# Design review: a nanobody against PqqD

The target is pyrroloquinoline quinone biosynthesis protein PqqD, from a bacterium of the candidate phyla. The sequence used may represent one domain of the protein.

Target sequence: MQLNILNKKPKRLWEWREYKKGSLIENGIVLNKTATFIWKLCDGKRSVNQIIREVLKKYNTSEERVKGDVLDWIETLLKEKTIELN

The binder is a nanobody (VHH) of 122 residues that starts as: EVQLQASGGGLVQAGGSLRLSCAASGSIEDIFEMAWYRQSPGKERELVAKSYFGELSYADSVKGRFTISNDAAKNTVDLQMNSLKPEDTAVYYCNAYVVSEADGLGRYYEVWGQGTQVTVSS

Predicted structure:
């Protein structure tokens, strides 16, 4: 049983720029390439479930691994006030 | 913790040359910008030269006389100063934007070195 977070729609709160190894967010956070992919999908219009599905299309790994990784990144970015949930 | 150490300053006559060096040490994942600034008494600190993801830029007052170079393997940036003028007299500071990782999360922040005095006599 997942938390109600899966239906929330994360939204980026900061300007950012992409570079060779991922992204630099203007609050001082650096994302690797995988986290950058998730971050780009945080448009305030996609639910976390929809983000999980997009990540599954890109990576050759299990659904449970992807779900865990996406939830971990969402929670980290929320804790760092880098995204908000709607 | 990242530290920057600047060296190479000194006293030189007008028309002479000096080479400044700045070395970064500590726990470094990446450095995406290194720069030299200078500050004369009573003036604000000003950018002299920088390397930003390898792209070089210079203040107009030093173009053609100063050359910035960096060695990514050693995390150093040097400033070769030729045709020095009395108005180049200042404390020179190196500066960097560094990437570090803690608890699985990358962060970047600005770091400043200690200044090194350059004095150009007429």

The site on the target spans strand residues R17, Y19, L24, I25, G28, I29 and V30, loop residues K20, K21 and E26, and helical residues T76 and E80. Numbering is sequential along each chain and follows no antibody scheme. All structures and binding outcomes here are computed, and none has been measured. Each variant is made from, and compared with, the best design so far, called the baseline.

## Y108W

Were the binder to take on Y108W, the predicted result would be improved binding. In CDR3, the tyrosine lies against target L24, I25, G28 and V30, hydrogen bonds to the backbone of I25, and pairs its own backbone with that of G28. Tryptophan keeps all of this and also reaches target E26, so its larger ring probably helps by covering more surface. W108 enters the baseline.

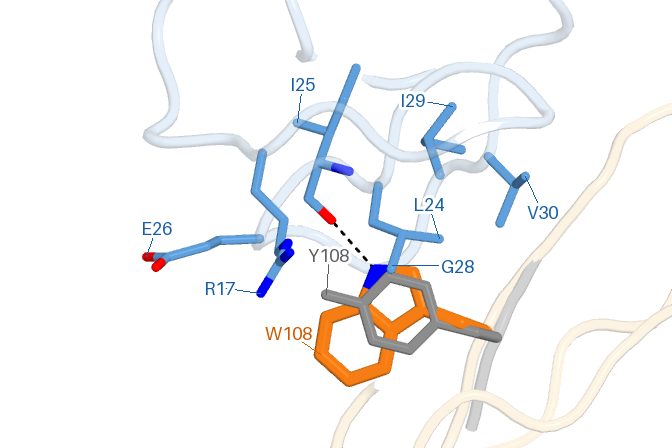
Y108W, with the old side chain in gray, the new one in orange, and target residues including L24, I25, E26 and V30 in blue. These views use one predicted model apiece and draw its polar contacts as dashes; the description keeps to bonds found in a majority of the models.

## F53L and R107K

For the variant with F53L and R107K, predicted binding is far weaker than the baseline's. Before the change, F53 in CDR2 rests on target R17, Y19 and L24, while R107 in CDR3 forms a salt bridge with target E80. The variant cannot be placed reliably on the target, so its contacts offer no explanation. Both mutations look conservative, but leucine lacks the flat ring and lysine lacks arginine's broad hydrogen-bonding group. Neither is kept.

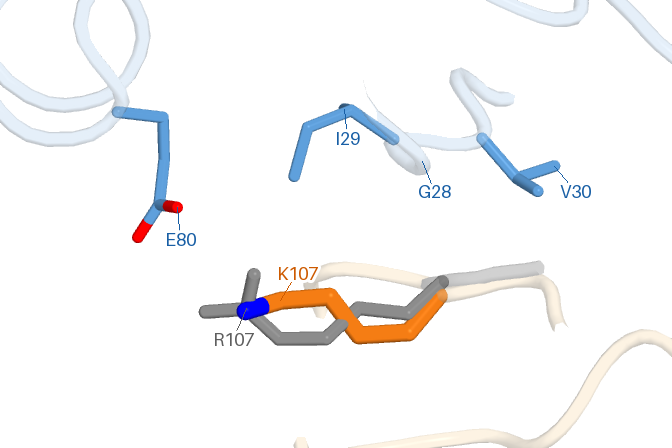
R107K, shown with target G28, I29, V30 and E80.

## F53Y and R107N

According to the structural model, F53Y with R107N greatly decreases binding. Again no dependable bound arrangement emerges. Tyrosine retains the ring at binder position 53, whereas short, neutral asparagine cannot form the salt bridge to target E80. That makes R107N the likelier cause, although the added hydroxyl could also matter. The baseline stands.

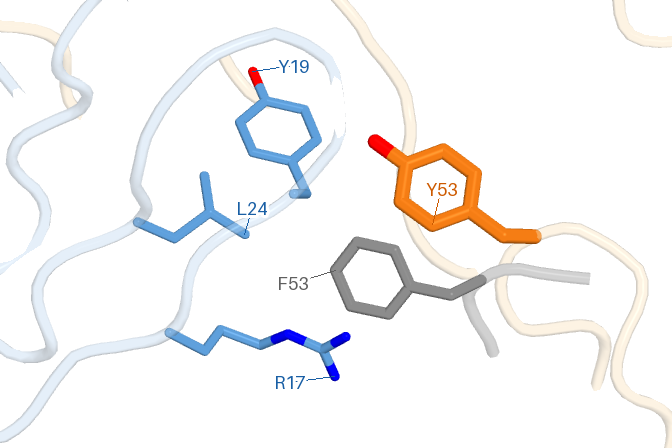
F53Y, laid onto the earlier design's pose, beside target R17, Y19 and L24.

## Y52E and R107T

With Y52E and R107T, the binder is predicted to grip the target worse. In CDR2, position 52 exchanges a hydrogen bond to target R17 for a salt bridge, while binder F53 loses touch with that arginine. T107 gives up the bridge to target E80 and only grazes G28, I29 and V30. The new charge pair apparently fails to make up for these losses, and the variant is dropped.

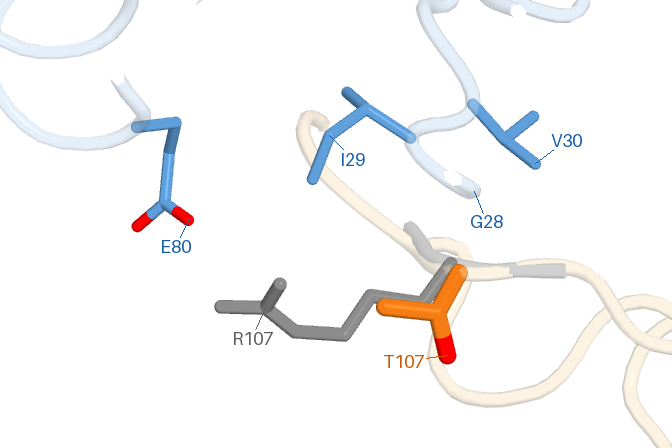
R107T, shown with target G28, I29, V30 and E80.

## D30N and Y52H

Introduced together, D30N and Y52H give a predicted affinity that is severely compromised. In the baseline, D30 in CDR1 makes a salt bridge with target K21, and binder Y52 hydrogen bonds to target R17. Removing the negative charge is a plausible cause, but the variant's placement is too uncertain to interpret and the two effects cannot be separated. Neither mutation is adopted.

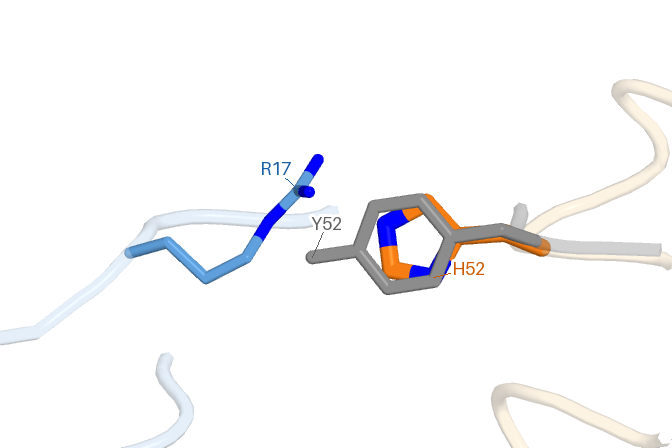
Y52H, laid onto the earlier design's pose, beside target R17.

## F32L and L105I

Were the binder to take on F32L and L105I, the expected result would be better binding. In CDR1, L32 touches target Y19 as well as L24, where phenylalanine meets only L24. In CDR3, I105 stays against target T76 and E80 but gives up leucine's contacts with I29 and W73. Binder Y52 also loses its hydrogen bond to target R17, and binder F53 its contact there.

The gain comes despite these losses, so the contacts explain it only in part. A better fit of either aliphatic side chain could be responsible. Both mutations are carried forward.

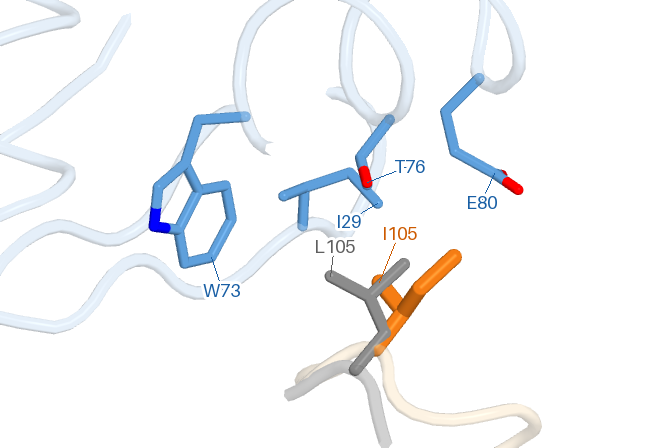
L105I, shown with target I29, W73, T76 and E80.

## W108Y

For the W108Y reversion, computed binding is weaker than the baseline's. Tyrosine preserves the hydrogen bonds to target I25 and G28 and picks up I29, but no longer reaches E26. Binder Y52 regains its hydrogen bond to target R17 without rescuing the result. Tryptophan is thus preferred in two backgrounds, touching target E26 in both, which suggests that its extra reach matters. W108 stays.

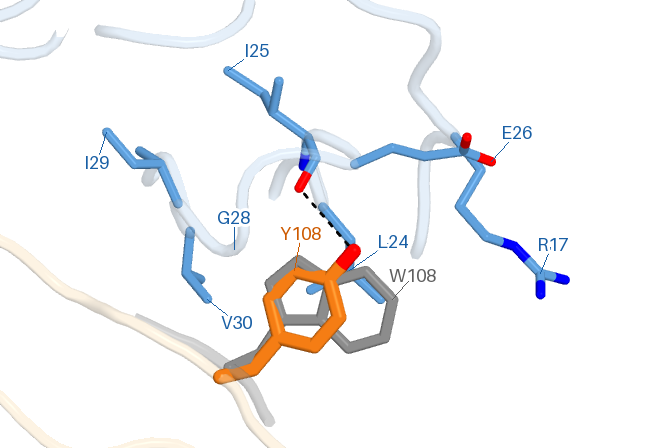
W108Y, shown with target residues including L24, I25, E26 and I29.

## R107I and W108A

According to the structural model, R107I with W108A sharply decreases binding. I107 cannot bridge to target E80 and merely brushes G28 and I29, while A108 retains only the backbone hydrogen bond to target G28. The binder shifts, and its I105 comes away from target T76. Losing two neighboring anchors probably unseats CDR3, though their shares are unknown. The baseline is unchanged.

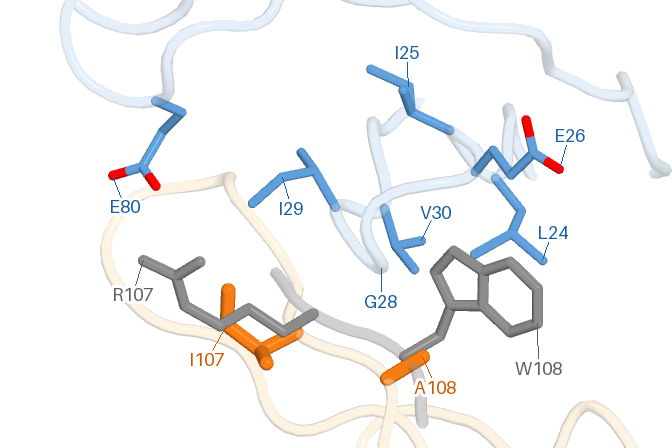
W108A and R107I, shown with target residues including L24, E26, G28, V30 and E80.

## I105R

With I105R, the modelled binder grips the target far worse. Isoleucine sits against target T76 and E80. Arginine touches T76 and hydrogen bonds to it, but loses the E80 contact and forms no salt bridge despite the opposite charge. This spot on the helix seems to suit a compact nonpolar group better than a long, charged one, and I105 remains.

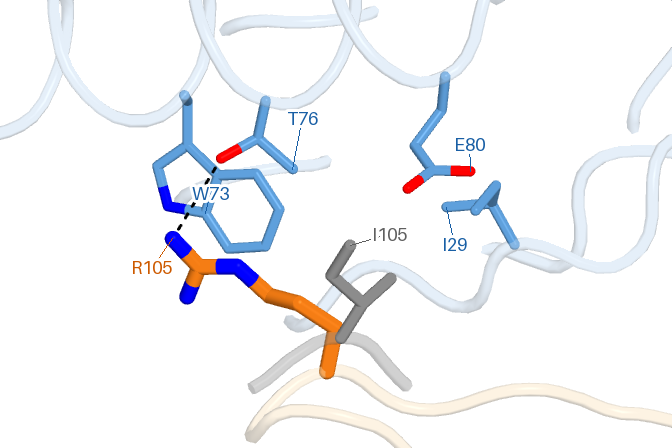
I105R, shown with target I29, W73, T76 and E80.

## Y52L

Introduced into the binder, Y52L gives a predicted affinity that is essentially conserved. In this baseline the tyrosine only skims target R17, and leucine makes no consistent contact with the target. Position 52 therefore appears to contribute little at this stage. The baseline keeps Y52.

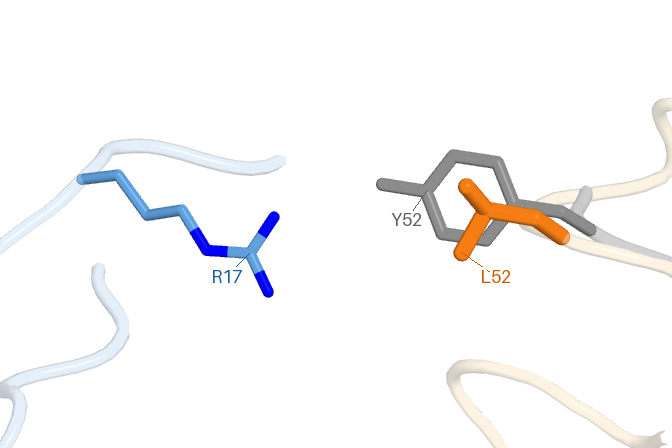
Y52L, shown with target R17.

## L32W and R107I

Were the binder to take on L32W and R107I, the predicted result would be a large loss of binding. W32 holds on to target L24 but loses Y19, and I107 trades the salt bridge with target E80 for glancing contact with G28 and V30. Binder I105 leaves target T76, although binder Y52 recovers its hydrogen bond to R17. Excess bulk at position 32, the missing charge at 107, or both may be responsible. The pair is set aside.

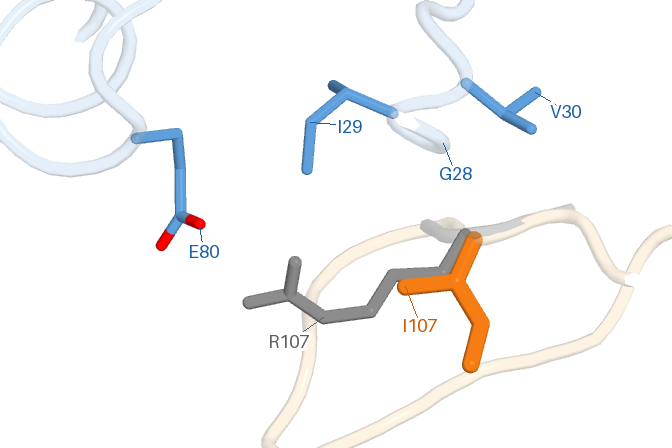
R107I, shown with target G28, I29, V30 and E80.

## I105E

For the I105E variant, predicted binding is much weaker than the baseline's. Packing against target T76 and E80 gives way to a carboxylate close to that of E80, and repulsion is the likely penalty. A new contact between binder R107 and target I29 does not compensate. Charges of both signs now fare poorly at position 105, which stays isoleucine.

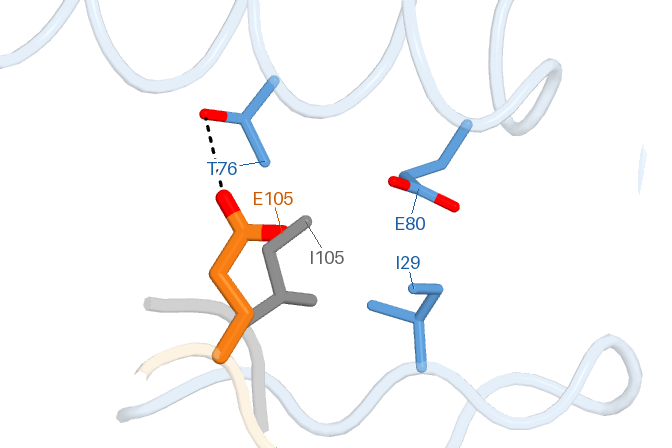
I105E, shown with target I29, T76 and E80.

## D30R and Y52A

According to the structural model, D30R with Y52A greatly decreases binding. Binder D30 both packs and forms a salt bridge with target K21, whereas arginine, which shares the lysine's charge, only grazes target Y19. A52 loses the tyrosine's faint contact with target R17. Because position 52 tolerates leucine, the charge reversal is the more probable cause, though it is not tested alone. Neither mutation is kept.

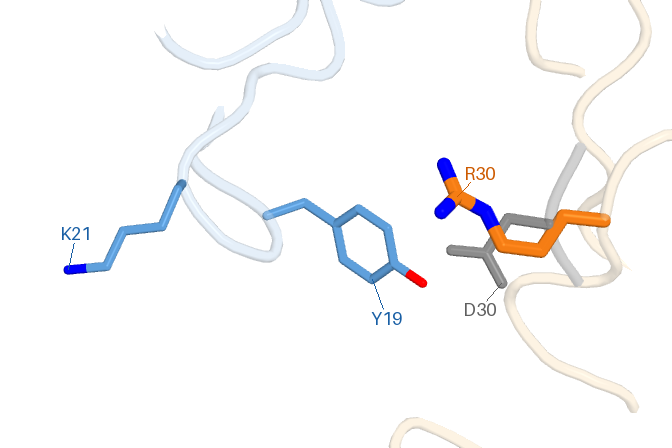
D30R, shown with target Y19 and K21.

## L32N

With L32N, the binder is expected to grip the target far worse. Leucine lies against target Y19 and L24, while the asparagine variant yields no trustworthy bound structure. The two side chains are similar in size, so polarity is the likely problem: an amide is costly to pull out of water onto a hydrophobic patch. L32 stays.

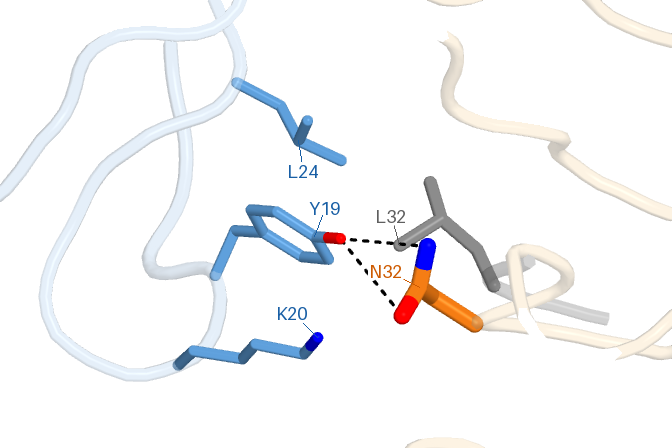
L32N, shown with target Y19, K20 and L24.

## F53L

Introduced alone, F53L gives a computed affinity that is about the same. Phenylalanine here rests only on target Y19, and leucine has no lasting target contact, so that packing seems dispensable. This points toward R107K as the cause of the earlier predicted loss with F53L and R107K, although F53 has more extensive contacts in that earlier baseline. F53 is retained.

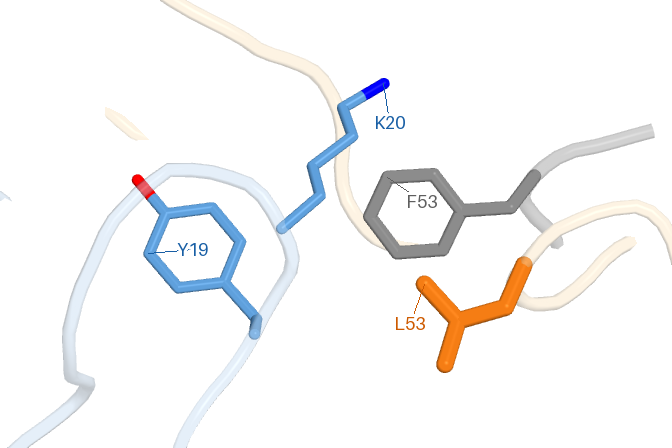
F53L, shown with target Y19 and K20.

## G106A

Were the binder to take on G106A, the predicted result would be an improvement in binding. This CDR3 glycine makes a backbone-to-backbone hydrogen bond with target V30. Alanine keeps the bond and adds packing against the same valine. The methyl group probably helps by burying nonpolar surface, and it may also stiffen the loop. A106 joins the baseline.

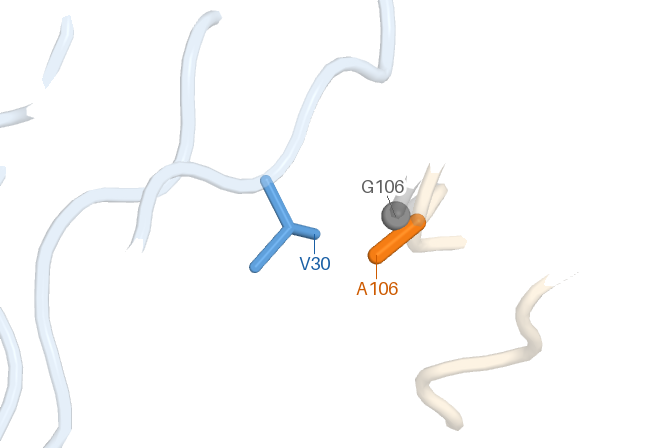
G106A, shown with target V30.

## The resulting design

The best design carries F32L, L105I, G106A and Y108W. It is predicted to bind far better than the starting nanobody, with moderate confidence in the modelled interface.

Final sequence: EVQLQASGGGLVQAGGSLRLSCAASGSIEDILEMAWYRQSPGKERELVAKSYFGELSYADSVKGRFTISNDAAKNTVDLQMNSLKPEDTAVYYCNAYVVSEADGIARWYEVWGQGTQVTVSS

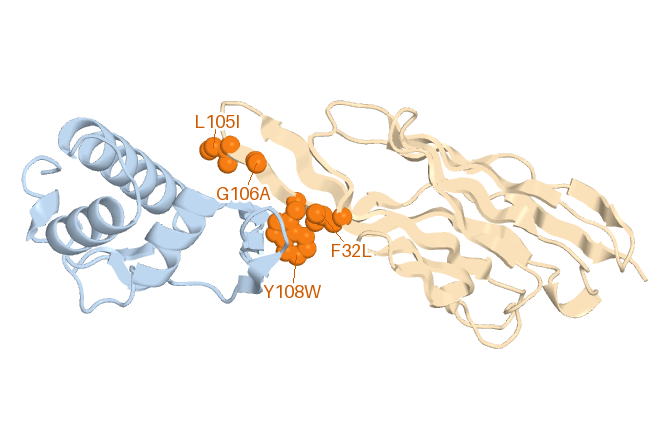
The whole final complex, with the target in pale blue, the binder in pale orange, and side chains that differ from the start as orange spheres.

## What this target wants from a binder

The predictions favor a CDR3 that pairs its backbone with target G28 and V30 while also reaching the helix. At binder position 108 they prefer tryptophan to tyrosine, spread across target L24, I25, E26, G28 and V30. At 106 they prefer alanine to glycine, against the same target V30 that binder V99 touches. Position 105 does best with an aliphatic side chain on target T76 and E80. Arginine at 107 supplies the salt bridge to E80, and every variant replacing it fares worse, though each also carries a second mutation.

In CDR1, the predictions favor a medium-sized hydrophobic residue at 32 against target Y19 and L24. They also favor aspartate at 30 opposite target K21, again on evidence from paired mutations. CDR2 appears less demanding, since leucine is tolerated at either 52 or 53 once L32 and I105 are in place.

The clearest things to avoid, by these predictions, are a charge of either sign at binder position 105 and a polar residue such as asparagine at 32. Paired mutations also warn against tryptophan at 32, a small side chain at 108, and giving up either salt bridge, to target K21 or E80.